The target is the HTH-type transcriptional regulator SarT from Staphylococcus aureus.

Target sequence: MNDLKSKSNIKLMKRVLTTYELRKYLKKYFCLTLDNYLVLAYLDVFKNDEGKYFMRDIISYIGIDQSRIVKSVKELSKKGYLNKCRDPHDSRNVIIVVSVKQHNYIKNLLSEININET

Starting antibody Fv, with heavy (HC) and light (LC) chains each numbered sequentially: VH: EVQLVESGGGLVQPGRSLRLSCTASGFLFRFHAMSWVRQAPGKGLEWVAEINTKVKNLHTEYAESVKGRFTISRDDSKSIVYLQMNSLRTEDTALYYCTRNTGQFSMGTGLVYSKMDVWGKGTTVTVSS VL: DIQMTQSPSSVSASVGDRVTITCRASQSIGSYLNWYQQKPGKAPKLLIYAASWLQSGVPSRFSGSGSGTDFTLTISSLQPEDFASYFCQQSYSTPYTFGGGTKVEME

Backbone model:
Amino acid sequence: MNDLKSKSNIKLMKRVLTTYELRKYLKKYFCLTLDNYLVLAYLDVFKNDEGKYFMRDIISYIGIDQSRIVKSVKELSKKGYLNKCRDPHDSRNVIIVVSVKQHNYIKNLLSEININET
Amino acid sequence: EVQLVESGGGLVQPGRSLRLSCTASGFLFRFHAMSWVRQAPGKGLEWVAEINTKVKNLHTEYAESVKGRFTISRDDSKSIVYLQMNSLRTEDTALYYCTRNTGQFSMGTGLVYSKMDVWGKGTTVTVSS
Amino acid sequence: DIQMTQSPSSVSASVGDRVTITCRASQSIGSYLNWYQQKPGKAPKLLIYAASWLQSGVPSRFSGSGSGTDFTLTISSLQPEDFASYFCQQSYSTPYTFGGGTKVEME
Repeated sequence: MNDLKSKSNIKLMKRVLTTYELRKYLKKYFCLTLDNYLVLAYLDVFKNDEGKYFMRDIISYIGIDQSRIVKSVKELSKKGYLNKCRDPHDSRNVIIVVSVKQHNYIKNLLSEININET
Repeated sequence: EVQLVESGGGLVQPGRSLRLSCTASGFLFRFHAMSWVRQAPGKGLEWVAEINTKVKNLHTEYAESVKGRFTISRDDSKSIVYLQMNSLRTEDTALYYCTRNTGQFSMGTGLVYSKMDVWGKGTTVTVSS
Repeated sequence: DIQMTQSPSSVSASVGDRVTITCRASQSIGSYLNWYQQKPGKAPKLLIYAASWLQSGVPSRFSGSGSGTDFTLTISSLQPEDFASYFCQQSYSTPYTFGGGTKVEME
């Protein structure tokens, strides 16, 4: 019984450690954090005609600490992947703005990130 | 369309120099390590050199047979990789291929596997008296 | 340097045959092995990477197996377009050495 549970825990630990290796891959090959990747993937998956996204919706969908998403958006803005501004109708809202050129670059970048599920 | 086009080959005397160029198109060049592979007439494939990405500090590696004589470099703004070949010898005679290296991440192993997934048609270098 | 010993150097086969090519590394390379096809006058084309993974666009009749030092490329049912030379390559450490090649020719 204890040997079977120990073997199950070893399998789970290796799965978790593989996720940390994914972080290293994104950083070493693309200069992206995992949080950066998640924000970029959100913008590609939920592409819209306006190219405008509420920060609160990104935070809600990804479901990690708000401060991590805010930091990641700032980093991506500095790298030129997106811009941000305040909502002119409610200055409490931050809007992420992605031009057509920026969106095409994000799509191409994500296609360069090569991950096998197995 | 993903494409690599080599140029700069020719006939030269031993001891002379040549510079090969490889122009890339159809992909995000800056995210790929690039390599040169050569094939002497009627012979197999020989890896020559690799240059990594700016994220990896443009790290270079060379085959022992060319170390100190050949220099690989890249210009990401032009999507070009170069091979400067100095002190050429007759044994450097070959068809020189430019290759794109892609790192494939496995969720199953947590490892990255490098592959040369795009090749140019090559440019011929002949070193002869 | 890691030596890659490829065998056989040539094989005569007919359309529909199962063809097996082997590659042996002078030290363990894990699964860091690629297979390439080269037709006369053409650049090499990637078939298999990481010992067993099929490159996109490559027919499923090609398969790779092995780890450590011994590796195999298999063509399950040879087609007319498969008459070519095949090279293994280790991608474990520089210099990324190739095997000597195997020429698959029509019987």

Structures and outcomes alike come from a prediction model's assessment of the interface, with nothing measured in a lab.

## Step 1: HC 104, 109 and 112

With HC Q104→G, T109→A and V112→Y, all in CDR-H3, predicted affinity falls relative to the starting design, our first incumbent. HC Q104 lies against target N114 and N116 and hydrogen-bonds to the latter, whereas glycine only grazes target Y25 and N114. The tyrosine at HC 112 extends its reach to target K24 and K28, and HC 109 makes no lasting contact in either form. The antibody also shifts, costing CDR-H1 hydrogen bonds to target Y105 and E112. These losses plausibly outweigh the added packing.

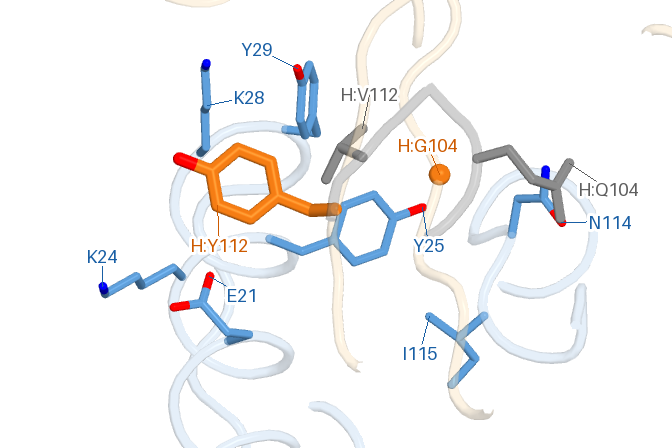
HC V112→Y and Q104→G near target Y25, Y29 and N114, with old side chains gray, new ones orange and target residues blue. These views use one predicted model apiece and draw its polar contacts as dashes; the description keeps to bonds found in a majority of the models.

## Step 2: HC 28, 104 and 105

The variant with HC L28→H, Q104→H and F105→W scores far below the incumbent. In CDR-H1, HC L28 normally rests on a helical patch formed by target Y105, N108, L109 and E112. HC F105 sits among target E21, L22, Y25 and I115, while its backbone pairs with the target strand at N114 and N116. The variant cannot be placed reliably, so crowding by tryptophan or a poor fit for polar histidine remains conjecture.

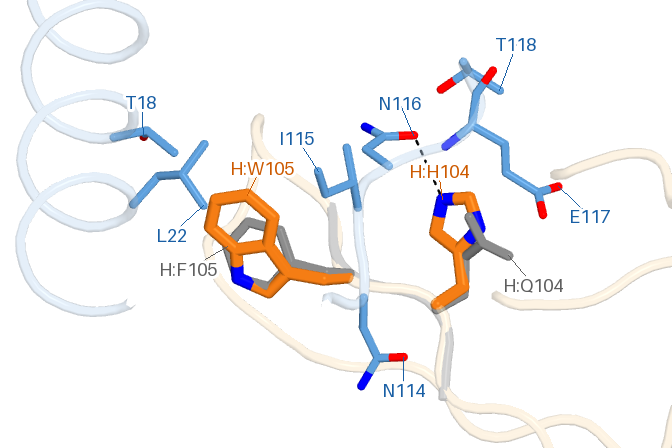
HC F105→W and Q104→H near target L22, N114 and I115, with the old binder overlaid on the new pose.

## Step 3: HC 30, 104 and 105

Combining HC R30→V, Q104→I and F105→L lowers predicted affinity. Leucine preserves the backbone pairing and still touches target L22 and Y25, but loses the ring's contacts with E21 and I115. Valine cannot replace the hydrogen bond from HC R30 to target Y105, nor isoleucine the one from HC Q104 to target N116. An underfilled site around HC 105 is a reasonable explanation, though no mutation is isolated.

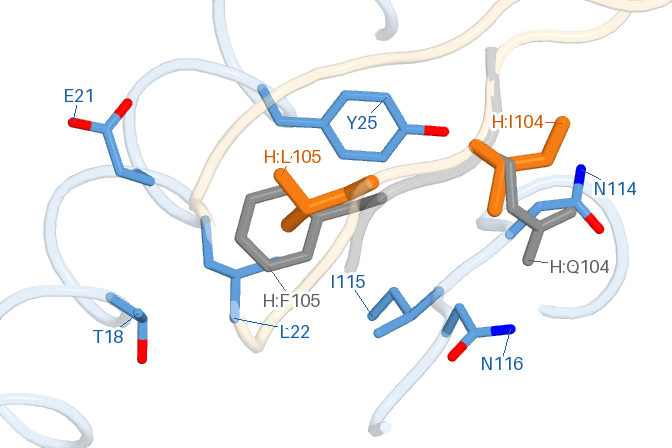
HC F105→L and Q104→I beside target E21, L22, Y25 and I115.

## Step 4: HC 105, 108 and 110

An antibody carrying HC F105→M, G108→R and G110→L is predicted to bind much more weakly. In the incumbent, HC G108 makes a backbone hydrogen bond with target T118, and HC G110 just brushes target T18 and E21. Glycine permits turns that other residues strain to adopt, so replacing both may distort the loop just as it loses its aromatic ring. No trustworthy pose is available to check this.

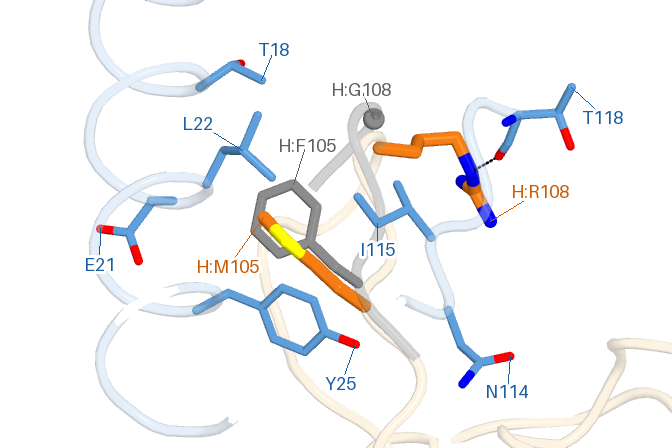
HC F105→M and G108→R with target L22, Y25, I115 and T118.

## Step 5: HC 31 and 107, LC 53

Predicted affinity falls sharply with HC F31→Y, HC M107→S and LC W53→Q. HC M107 spreads across target T18, I115, N116 and E117, and serine exchanges that packing for hydrogen bonds. In CDR-L2, glutamine likewise replaces tryptophan's packing against target N116 with bonds to N116 and T118. HC Y31 stays on target F30 and L109 and adds a bond to Y81. New hydrogen bonds must compete with water, and here they probably fail to repay the lost nonpolar contact.

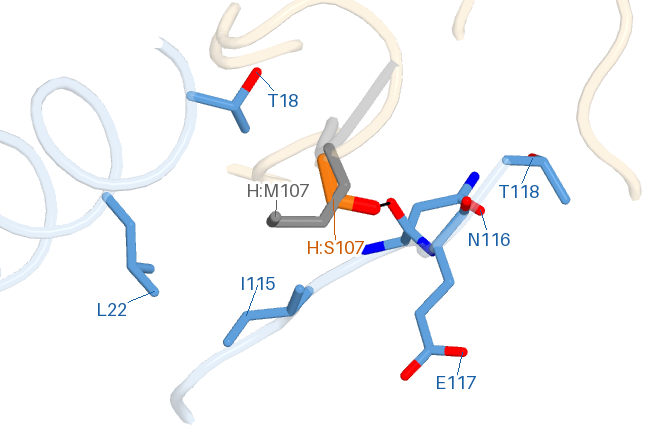
HC M107→S among target T18, I115, N116 and E117.

## Step 6: HC 105 and 106, LC 53

Together, HC F105→Y, HC S106→Q and LC W53→T score below the incumbent. The tyrosine hydrogen-bonds to target E21, but its ring no longer rests on L22. HC Q106 keeps serine's bond to the target T118 backbone and adds contacts with N116, which the short LC T53 hardly reaches. The added hydroxyl may draw the ring off its hydrophobic seat, although hydrogen bonds to target Y25 and Y29 also disappear elsewhere.

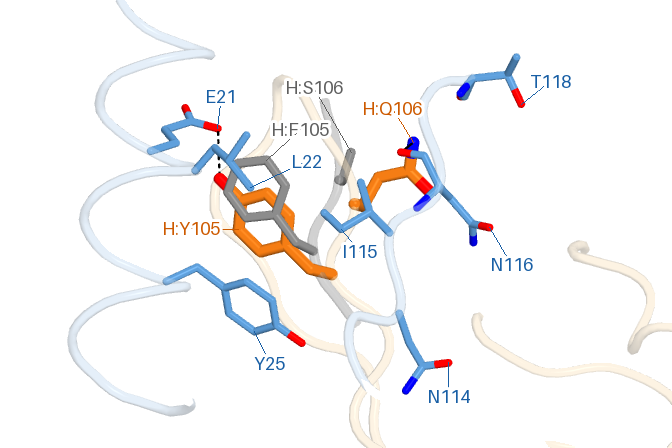
HC F105→Y and S106→Q near target E21, L22, N116 and T118.

## Step 7: HC 112

On its own, HC V112→M leaves predicted affinity about the same, so the starting design remains the incumbent. Methionine lies against target Y25 and Y29 just as valine does. Elsewhere, CDR-H3 gains hydrogen bonds while CDR-H2 loses some contact with target K28 and Y29. The two target tyrosines seem to accept either hydrophobic side chain, with no reward for extra length.

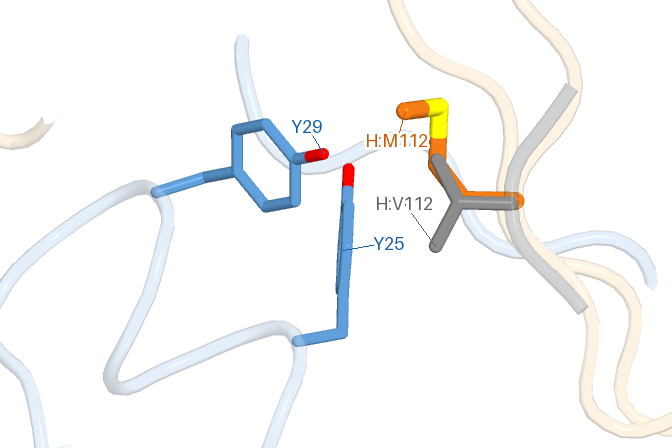
HC V112→M against target Y25 and Y29.

## Step 8: HC 28, 31 and 110

HC L28→K, F31→W and G110→N bring a steep fall in predicted affinity. HC L28 and F31 both cover target L109, and the phenylalanine also meets target F30. A charge and a bulkier ring could suit this hydrophobic patch poorly, while asparagine could constrain CDR-H3. The variant's placement is too uncertain for its contacts to settle the matter.

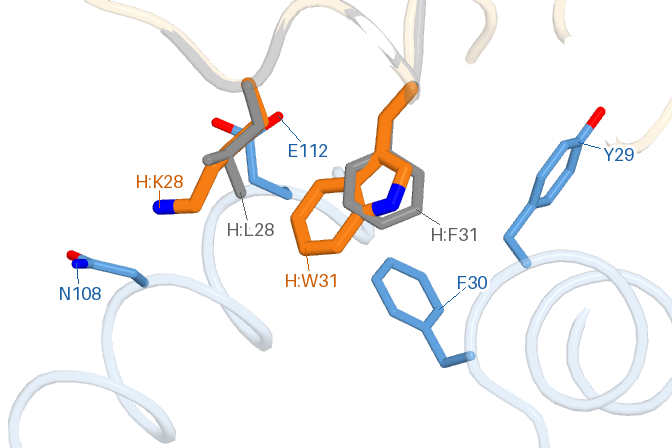
HC F31→W and L28→K near target F30, N108 and E112, with the old binder superimposed on the new pose.

## Step 9: HC 30, 55 and 112

With HC R30→Y, V55→E and V112→M, the antibody is predicted to bind more weakly. HC Y30 still hydrogen-bonds to target Y105 and adds packing, and HC M112 now also reaches target K24 and K28. In CDR-H2, glutamate keeps valine's contact with target C31 but leaves K28, forming no salt bridge, while neighbouring HC K56 lets go of target Y29. Since HC V112→M alone is neutral, suspicion falls on the other mutations or on the combination.

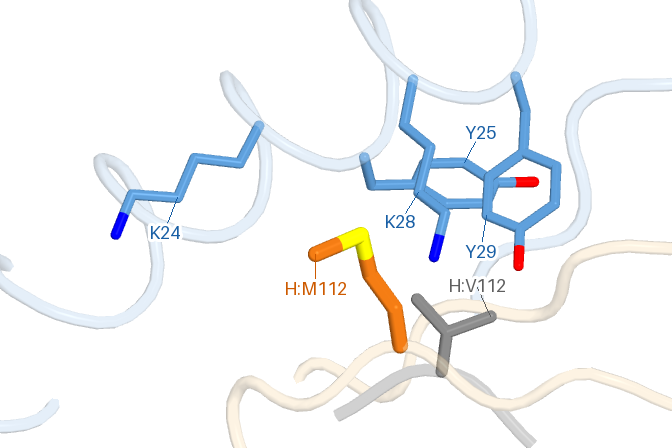
HC V112→M with target K24, Y25, K28 and Y29.

## Step 10: HC 55 and 104, LC 49

Predicted affinity rises with HC V55→I, HC Q104→V and LC Y49→H, and this variant becomes the incumbent. Isoleucine lies on target F30 and C31, where valine touched K28 and C31. HC V104 stays against target N114, but both it and the framework residue LC H49 give up hydrogen bonds to target N116. Those bonds therefore look dispensable. Hydrophobic contact with target F30 may contribute to the gain, but the credit belongs to the set.

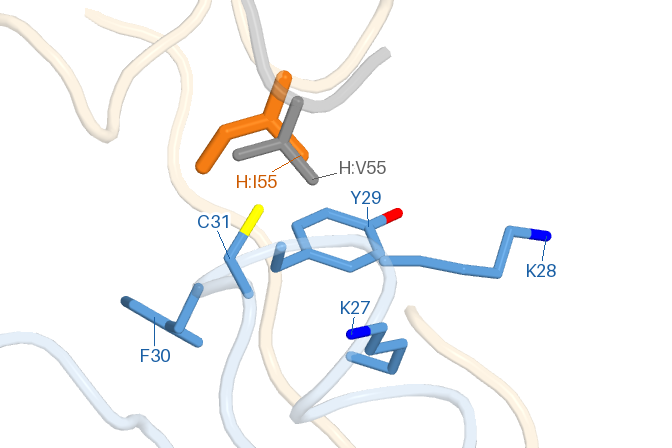
HC V55→I beside target K28, F30 and C31.

## Step 11: HC 55 and 56, LC 53

HC I55→P, HC K56→N and LC W53→S score below the new incumbent. Proline sits against target K28 and Y29, abandoning F30 and C31. HC N56 hydrogen-bonds to target K28 and Y29, and LC S53 swaps packing on target N116 for a hydrogen bond. Proline's rigid backbone may reshape CDR-H2, and bonds from the binder backbone to target Y25, E112 and T118 also vanish, suggesting a wider disturbance.

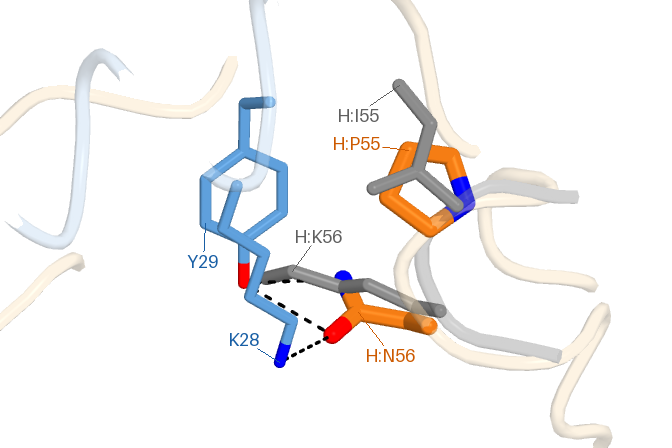
HC I55→P and K56→N at target K28 and Y29, with the old binder overlaid on the new pose.

## Step 12: HC 27 and 55, LC 53

The combination of HC F27→K, HC I55→S and LC W53→H is predicted to bind far more weakly. Serine trades packing on target F30 and C31 for a bond to the K28 backbone, while LC H53 both packs and hydrogen-bonds with target N116 and T118. These contacts hardly explain so large a drop. HC F27 only skims target E112, and lysine makes no steady contact, but the ring may support CDR-H1 from within. Consistent with that, HC L28 loses its backbone bond to target E112.

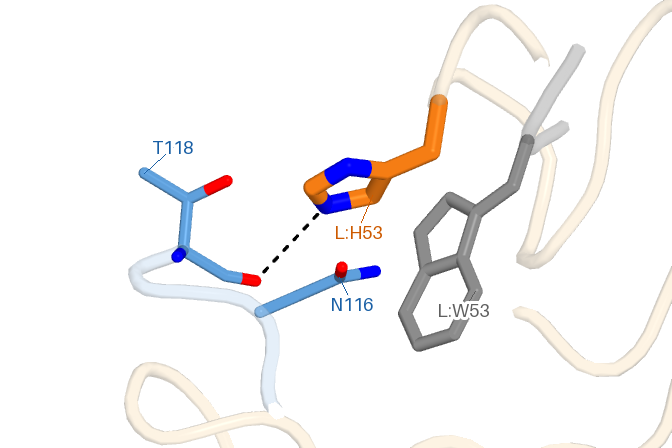
LC W53→H next to target N116 and T118.

## Step 13: HC 103

The single mutation HC G103→H raises predicted affinity and is carried forward. Glycine offers only a backbone hydrogen bond to target Y25. Histidine retains it and lays a side chain against target Y29. The gain can be assigned to this mutation, and the likely reason is that a flat ring covers more of the tyrosine without sacrificing the existing bond.

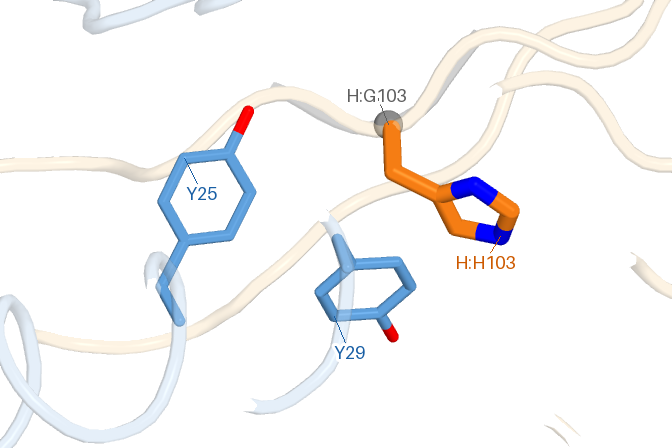
HC G103→H beside target Y25 and Y29.

## Step 14: HC 56 and 107, LC 53

With HC K56→N, HC M107→L and LC W53→T, the design scores level with the incumbent, which stays. In that incumbent, HC K56 lies close to the similarly charged target K28, whereas asparagine bonds to its backbone. HC L107 loses target T18 but keeps I115, E117 and the backbone pairing with N116. LC T53 makes little contact, so the tryptophan appears expendable here. This hints that lost packing at HC 107 is a major cost in step 5.

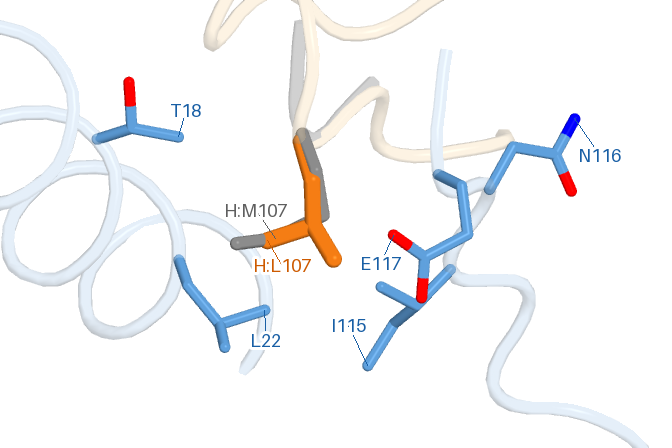
HC M107→L among target T18, I115, N116 and E117.

## Step 15: HC 56

Taken alone, HC K56→N makes no appreciable difference to predicted affinity and is not adopted. Asparagine again stays against target K28, removes the pairing of positive charges and bonds to the backbone. Elsewhere, HC R30 gains packing on target Y105 while HC M107 loses it on target T18. Repulsion between flexible lysines may be mild enough that relieving it buys little.

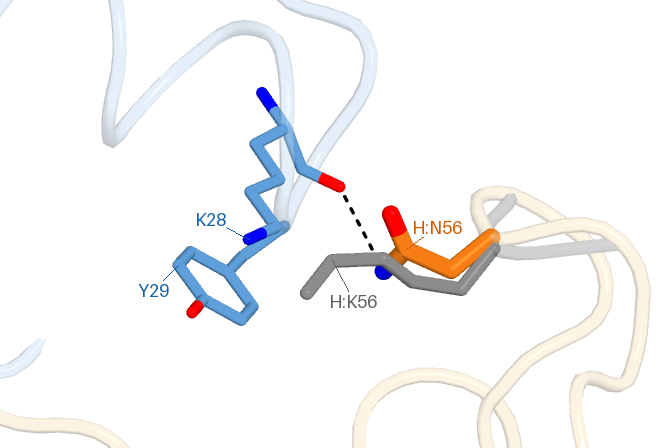
HC K56→N near target K28 and Y29.

## Step 16: HC 33, 55 and 56

The variant with HC A33→Y, I55→N and K56→N is predicted to bind more tightly and replaces the incumbent. Alanine has no stable contact, whereas tyrosine reaches from CDR-H1 to target Y29. HC N55 leaves target F30 but keeps C31 and hydrogen-bonds to the backbone of K27 and K28. HC N56 also bonds to the target K28 backbone. Because HC K56→N alone is neutral, the gain probably involves the new ring, the amide at HC 55, or cooperation among the mutations.

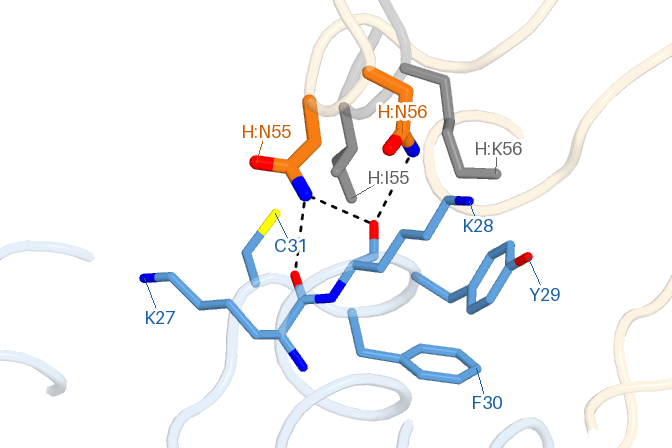
HC I55→N and K56→N along target K27, K28, F30 and C31.

## What the predictions favor

The best design is that of step 16, which scores far above the start. It carries HC A33→Y, V55→N, K56→N, G103→H and Q104→V, plus LC Y49→H.

Final sequence: VH: EVQLVESGGGLVQPGRSLRLSCTASGFLFRFHYMSWVRQAPGKGLEWVAEINTKNNNLHTEYAESVKGRFTISRDDSKSIVYLQMNSLRTEDTALYYCTRNTHVFSMGTGLVYSKMDVWGKGTTVTVSS VL: DIQMTQSPSSVSASVGDRVTITCRASQSIGSYLNWYQQKPGKAPKLLIHAASWLQSGVPSRFSGSGSGTDFTLTISSLQPEDFASYFCQQSYSTPYTFGGGTKVEME

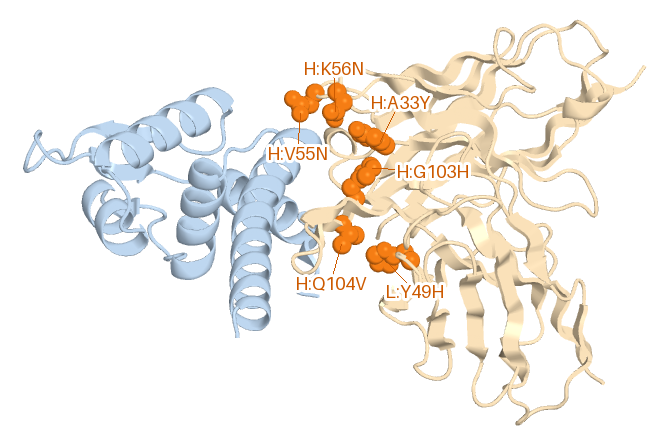
The final complex, with SarT pale blue, the antibody pale orange and side chains that differ from the start as orange spheres.

The predictions favor a CDR-H3 whose backbone pairs with target N114, N116 and T118, with phenylalanine at HC 105 and a sizeable hydrophobic residue, methionine or leucine, at HC 107. Around target Y25 and Y29, they favor histidine at HC 103 and accept valine or methionine at HC 112. Tyrosine at HC 33 joins this cluster, though it is tested only in combination.

In CDR-H1, the best design keeps HC L28 and F31 over target L109, with HC R30 and H32 hydrogen-bonding to target Y105 and E112. At HC 55, isoleucine and asparagine both appear in improved designs, each touching target C31 while adding packing or backbone bonds. HC 56 takes lysine or asparagine, HC 104 accepts valine, and the LC contacts seem secondary.

The changes to avoid, all judged from combined mutations, are replacing HC F105, putting polar residues at HC 27, 28 or 107, substituting the glycines at HC 108 and 110, and placing glutamate, proline or serine at HC 55. Overall, the predictions favor adding contact while the central hydrophobic packing and backbone pairing stay intact.